# Mutating an antibody Fv against a HIRAN domain-containing protein

The starting design is an antibody Fv directed at a HIRAN domain-containing protein from Lactobacillaceae. All structures and binding effects described here are predicted by computation, not measured in the laboratory.

Starting design: VH: QVQLVQSGAEVKKPGASVKVSCKASGYTFTDQAIHWVRQAPGQGLEWMGWINPDSGVTNFAQIFQGRVTLTRDTSISTAYMDLNRLKSDDTAVYYCARRLYDEDNPFTSGLDVWGAGTTVTVSS VL: DIQMTQSPSSLSASVGDRVTITCQASQDVGDYVNWYQQQPGKAPKLLIYDTSTLHTGVPSRFSGSGSGTDFTFTISSLQPEDIGTYYCQQTFSLPTFGGGTKLEIK

Target: MPKLSENDPLALMREPNNEFDEHAISVYTTGGLKLGYLPRSNNLILSRLMDEGNLLFGKTKTFHWDGKRLYLVVKVYMRA

Predicted structure:
């Protein structure tokens, strides 16, 4: 079981050229490990904010390890 | 057998650019992020940024944003660091280093394999 | 950015001594602190990651402890090859290194 804490910072990275989702936003640890993507159902407004030049980042909210996969709920923030 | 081999020393004038290469061997290059760290003469370690070699995504320390570009060529397992508009205080040894993979702790970010460093000297 | 304040900046000790180095983070970094040794003229070497996990091949005389903002690195019995500069690093946020501790052998 991986060791995880609430409010760990996450980097959010825009992928406007993603062939499956033009609004794709990928999630990374602070050390550069790719964790996955924000849900497609929730990423439209966030992707538009990022495309307009706003700086978004994430923090862990909750997580669940089932023995093979990490399920992660992310809080999204915008820097002023 | 795991190693990072860096390009040779560079001497540059202020205002120029430098490109340092970092060739990985002995592991799957795309599995682990490459970090760049520099060290000015007689000084401590300064983190510059990372690249994820699979995605090409990068992140940088704030003081280097706008001056540093990190790239890679996955066909030759090589990462690159470009630093432009060089100043004399950019004189340093530039290291590449690999992020440790720990299956039990995917959030760990220790740097377990380092290149030997590339000396970049910026002088008038 | 999170600052790592490392103490002392230098120290001198004899073979067999217990050596302790500390780092203080400017905010809570959980357990995301690593320790490196850099011998003169060489690249840094990872000793401990995530506060207390000993990296593969590192002797058991090296140890780490702490949490939150206060972290300690210990060499239980100093050996001649332990010469060098030691750095802490937080990786909770964008990675930052401490200022280093130069360890000399008397």

Binder residues are marked HC (heavy chain) or LC (light chain) and numbered sequentially along each chain. HC A33, H35, W50 and N52 gather around target Y28 and the loop from T30 to G32. In CDR-H3, HC R99, P106 and F107 meet nonpolar target residues, while LC Y32 and F92 lie against target D8.

## Round 1: HC H35K

The short version for HC H35K: likely much worse binding. The CDR-H1 histidine rests against target G31 and hydrogen-bonds to its backbone, whereas the lysine variant has no reliably predicted placement. A long, charged side chain probably fits poorly this close to the loop.

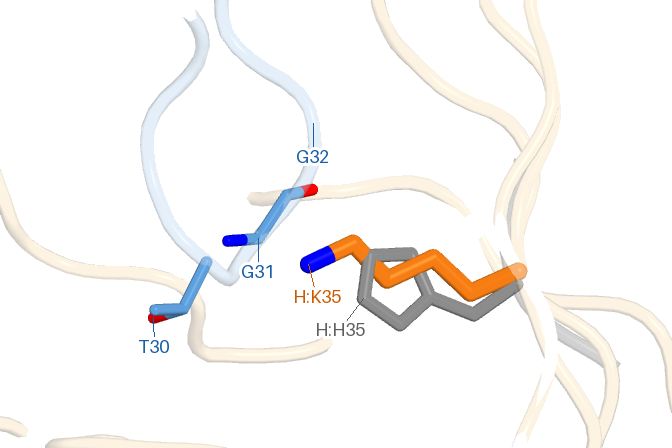
HC H35K, overlaid on the earlier pose beside target T30, G31 and G32, with the old side chain gray, the new one orange and the target blue. The close-ups each come from a single predicted structure, whose polar contacts are dashed; the text counts only contacts that most of the models share.

## Round 2: HC P106G and LC F92R

HC P106G with LC F92R is expected to leave affinity about the same. The glycine gives up proline's contact with target P2 and only grazes L33. The arginine stays against target P9, forms a salt bridge with D8 and hydrogen-bonds to the N7 backbone. Gains and losses may cancel, and neither mutation is kept.

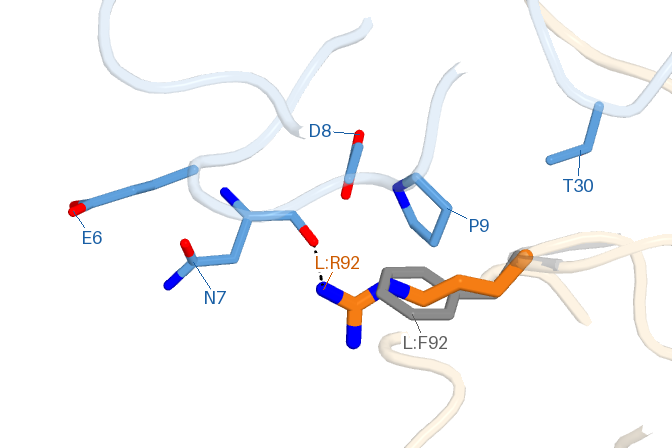
LC F92R beside target N7, D8 and P9.

## Round 3: HC F107L and LC Y32S

With HC F107L and LC Y32S, interaction with the target is predicted to be disfavoured. The phenylalanine sits among target L4, T29, L35 and L70, and the tyrosine hydrogen-bonds to target D8. With both rings replaced by smaller side chains, the complex cannot be modelled confidently, and either mutation could be responsible.

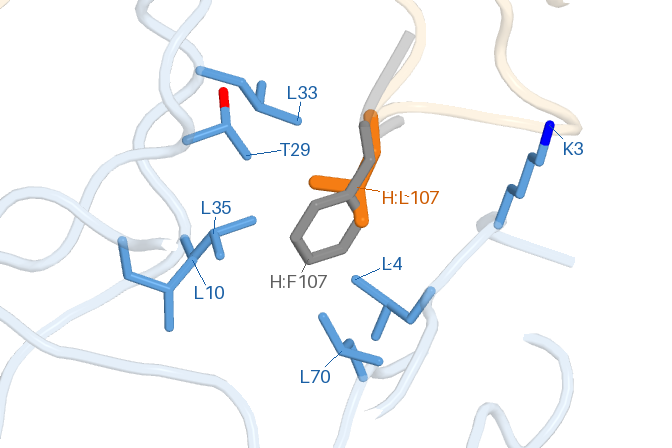
HC F107L among target L4, T29, L35 and L70.

## Round 4: HC R99G

For HC R99G, the likely result is much worse binding. The arginine lies against target L33, and the glycine variant has no dependable pose. Beyond removing that contact, glycine may loosen the base of CDR-H3.

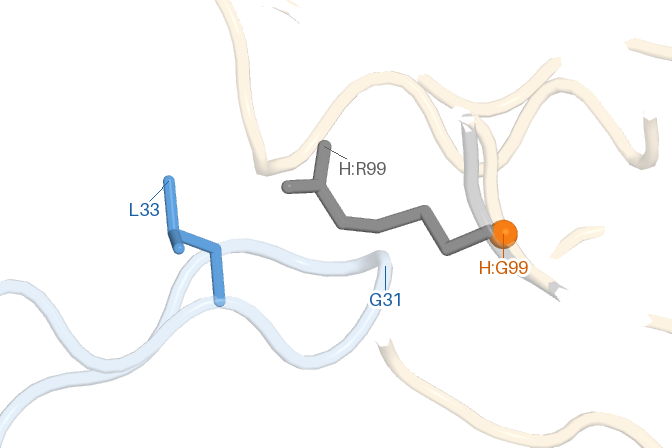
HC R99G, overlaid on the earlier pose, beside target G31 and L33.

## Round 5: HC P106A

HC P106A is expected to leave affinity intact. Proline's packing against target P2 gives way to glancing contacts with P2, K3, T29 and L33. Nearby, HC D104 gains a backbone hydrogen bond to target K3, while HC F107 loses target L70. The proline ring appears dispensable, but the starting design remains the running best.

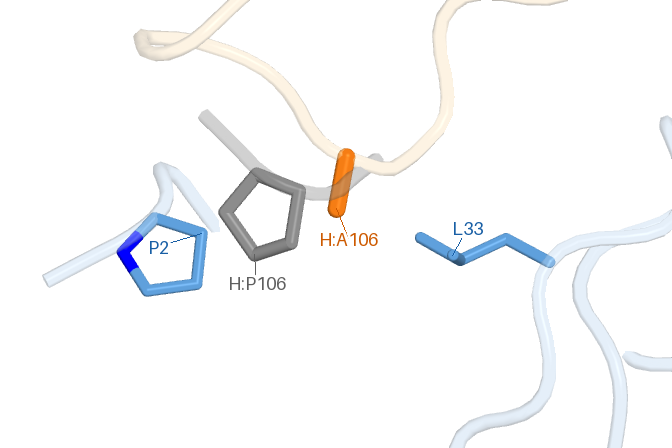
HC P106A beside target P2 and L33.

## Round 6: LC G30N

Under LC G30N, interaction with the target is predicted to be strongly favoured. The CDR-L1 glycine makes no steady contact, whereas asparagine hydrogen-bonds to target S5. Its amide plausibly anchors the target's N-terminal segment. HC D104 also gains a backbone bond to target K3, although that bond brings no net benefit in round 5. This variant becomes the running best.

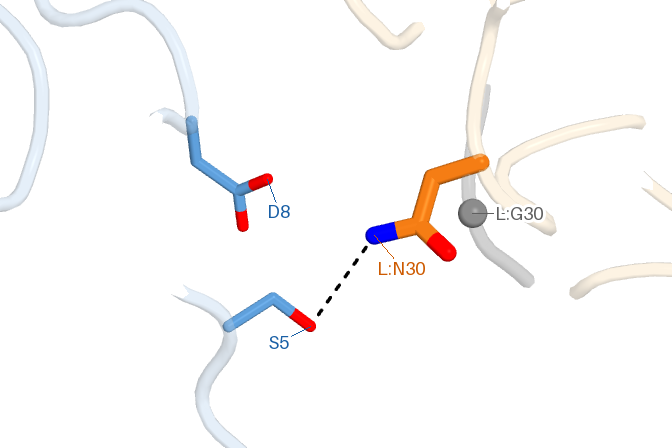
LC G30N beside target S5 and D8.

## Round 7: HC S55R and LC T91W

The short version for HC S55R with LC T91W: likely better binding. In CDR-H2, arginine trades serine's hydrogen bond to target Y28 for salt bridges with E15 and E19, despite the like charge of nearby K34. In CDR-L3, tryptophan retains the backbone hydrogen bond to target T30 and adds packing against K3. HC N105 and P106 also gain contacts. This round cannot separate the mutations, and both enter the running best.

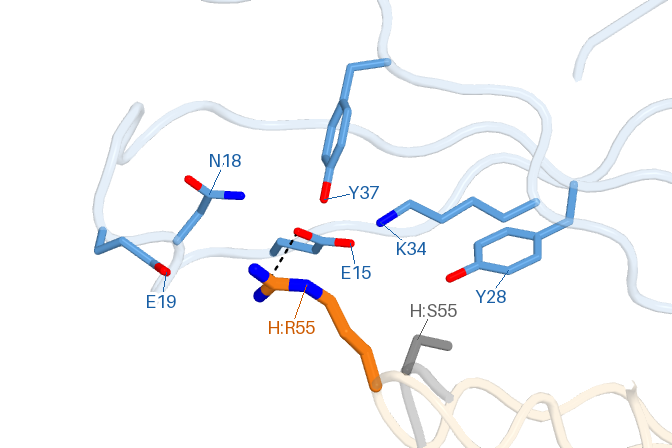
HC S55R near target E15, E19, Y28 and K34.

## Round 8: HC N105W and LC F92L

HC N105W with LC F92L is expected to leave affinity much as it is. The tryptophan reaches target F63 and W65 but forfeits asparagine's hydrogen bond to the K3 backbone, while the leucine preserves contact with target P9. HC F107 loses target L4 and LC W91 loses target K3, perhaps offsetting the new aromatic packing. Neither mutation is retained.

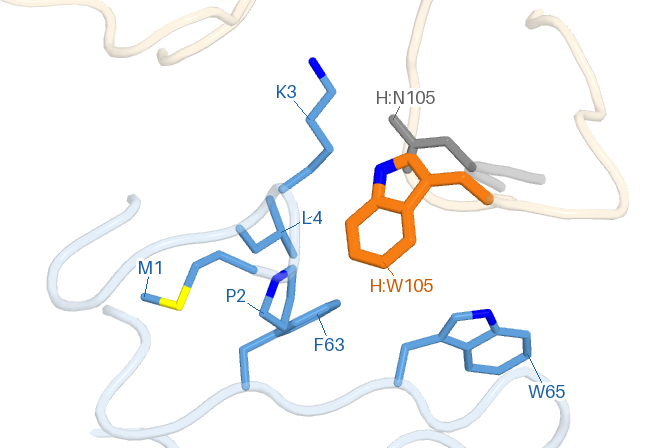
HC N105W near target P2, K3, F63 and W65.

## Round 9: HC H35S and HC V57W

With HC H35S and HC V57W, the modelled interaction is strongly disfavoured, and no trustworthy pose emerges. Serine may be too short to replace histidine's bond to target G31, and tryptophan may crowd the spot where valine meets target M13 and Y28. Either could explain the loss.

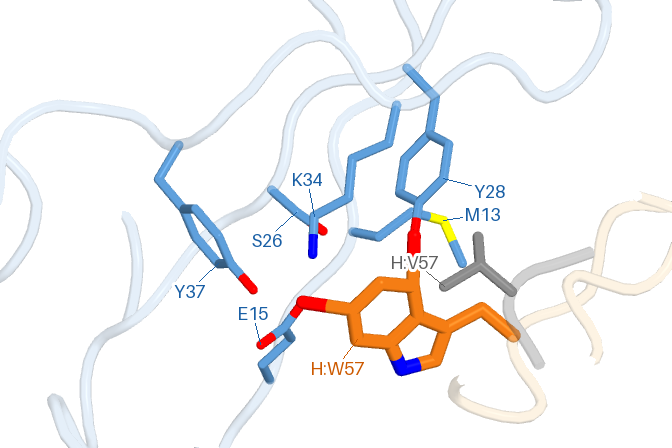
HC V57W beside target M13, E15 and Y28.

## Round 10: HC H35L and HC N52H

For HC H35L with HC N52H, much worse binding is likely. Leucine cannot supply the hydrogen bond to target G31 and makes no lasting contact. The new histidine stays against target Y28 but lacks asparagine's bond to the G32 backbone. Every variant lacking HC H35 fares badly, which points to that residue without clearing HC N52H.

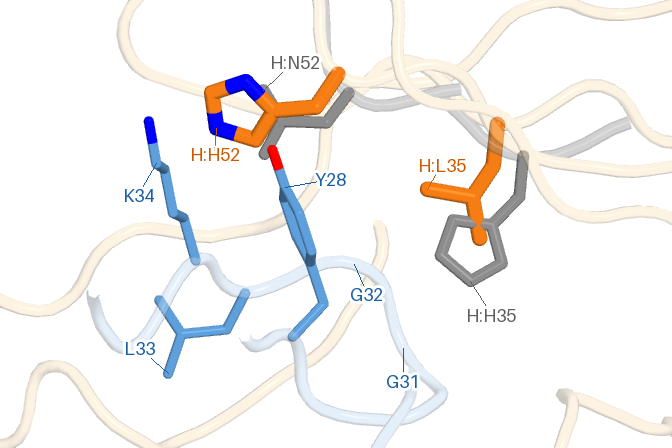
HC N52H and HC H35L beside target Y28, G31 and G32.

## Round 11: HC N52D

HC N52D is expected to raise affinity. Aspartate keeps the packing against target Y28 and hydrogen-bonds to that residue in place of the G32 backbone. A carboxylate is a good acceptor for a tyrosine hydroxyl, which may explain the gain. LC W91 also picks up target L4, and the mutation joins the running best.

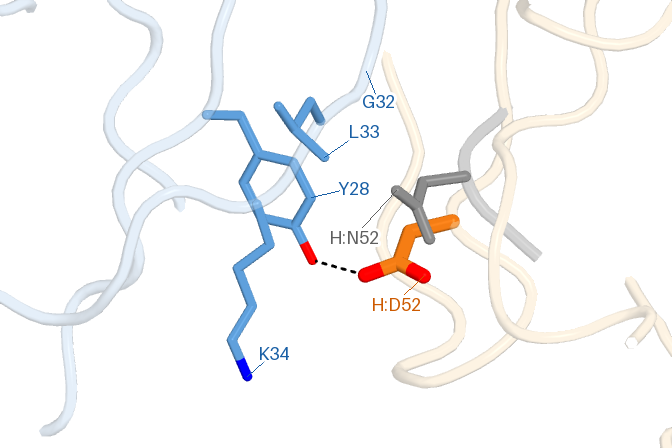
HC N52D beside target Y28, G32 and K34.

## Round 12: HC R55S

Under the reversion HC R55S, the interaction is predicted to be essentially unaffected. The salt bridges to target E15 and E19 disappear, as does the possible repulsion from K34, and the hydrogen bond to Y28 returns. This suggests that LC T91W supplies much of the gain in round 7, although the background now includes HC D52. The running best keeps arginine.

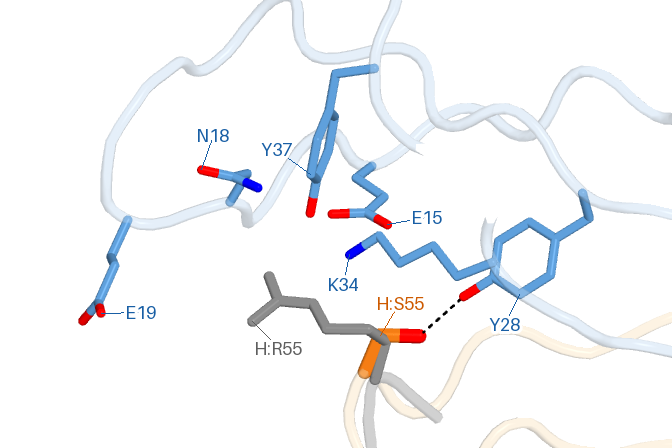
HC R55S near target E15, E19, Y28 and K34.

## Round 13: HC F107D

The short version for HC F107D: likely worse binding. In the running best, the ring nestles among target L4, L33, L35, F63, W65 and L70. Aspartate instead lies against target P2 and K3 and hydrogen-bonds to the backbone of K3 and L4. These bonds apparently cannot repay the lost hydrophobic burial.

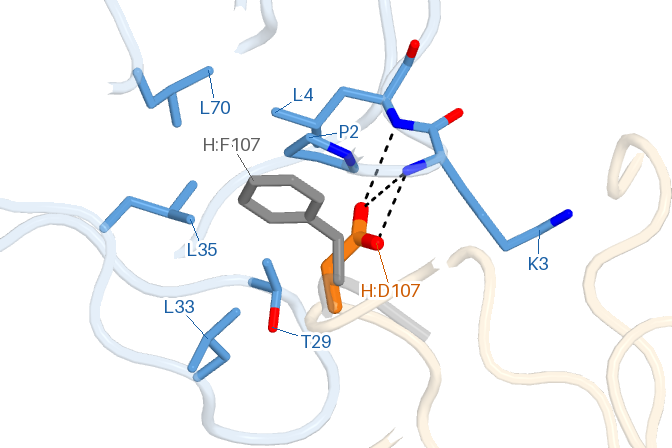
HC F107D near target P2, K3, L4, L35 and L70.

## Round 14: LC Y32L

LC Y32L is expected to lower affinity. Tyrosine hydrogen-bonds to target D8 and the backbone of K3 and S5, while leucine keeps only the packing against K3. This polar stretch seems to need more than nonpolar bulk.

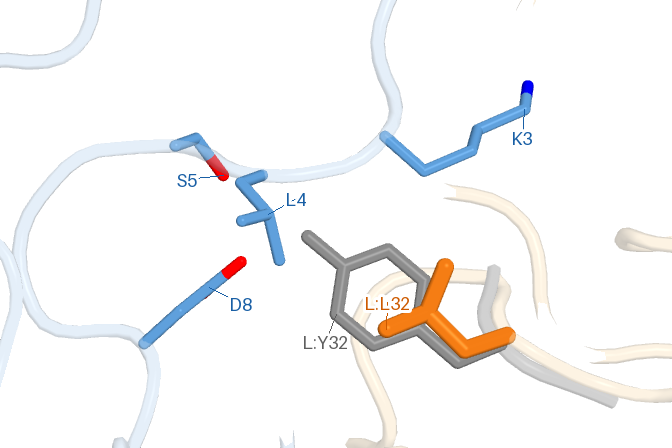
LC Y32L beside target K3, S5 and D8.

## Round 15: HC F107L and LC F92I

With HC F107L and LC F92I, the computed interaction is strongly disfavoured. Leucine retains target L4 and L33 but no longer reaches L35, F63, W65 or L70. Isoleucine still meets target P9, so the underfilled hydrophobic patch is the likelier cause, though neither mutation is tested alone.

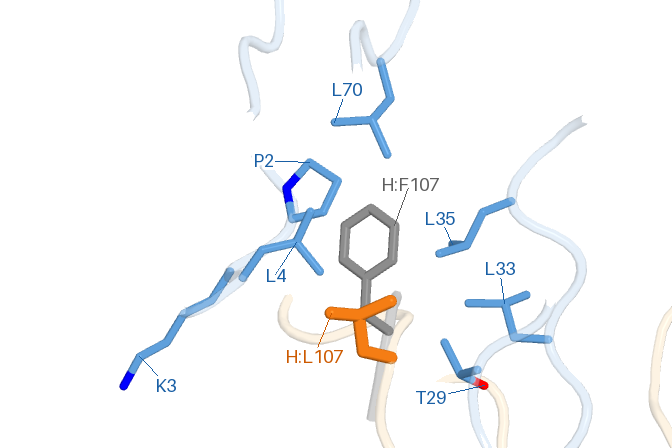
HC F107L among target L4, L33, L35 and L70.

## The final design and what the target wants

The best design carries HC N52D, HC S55R, LC G30N and LC T91W. Its interface is modelled confidently, and it is predicted to bind far better than the starting design.

Final design: VH: QVQLVQSGAEVKKPGASVKVSCKASGYTFTDQAIHWVRQAPGQGLEWMGWIDPDRGVTNFAQIFQGRVTLTRDTSISTAYMDLNRLKSDDTAVYYCARRLYDEDNPFTSGLDVWGAGTTVTVSS VL: DIQMTQSPSSLSASVGDRVTITCQASQDVNDYVNWYQQQPGKAPKLLIYDTSTLHTGVPSRFSGSGSGTDFTFTISSLQPEDIGTYYCQQWFSLPTFGGGTKLEIK

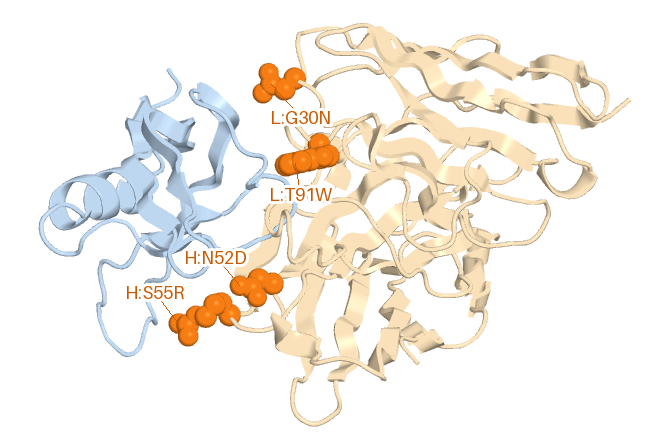
The final complex, with the target pale blue, the binder pale orange and the mutated side chains as orange spheres.

The predictions favour an aromatic ring at HC 107 for the target's hydrophobic patch, histidine at HC 35 against target G31, and arginine at HC 99 beside target L33. Around these they reward hydrogen bonding: aspartate at HC 52 for target Y28, and asparagine at LC 30 with tyrosine at LC 32 for the target stretch from K3 to D8. Tryptophan at LC 91 probably adds useful packing, while HC 55 and HC 106 tolerate the alternatives tried. The changes to avoid are replacing HC H35, reducing HC R99 to glycine, making HC F107 smaller or charged, and trading LC Y32 for an aliphatic side chain.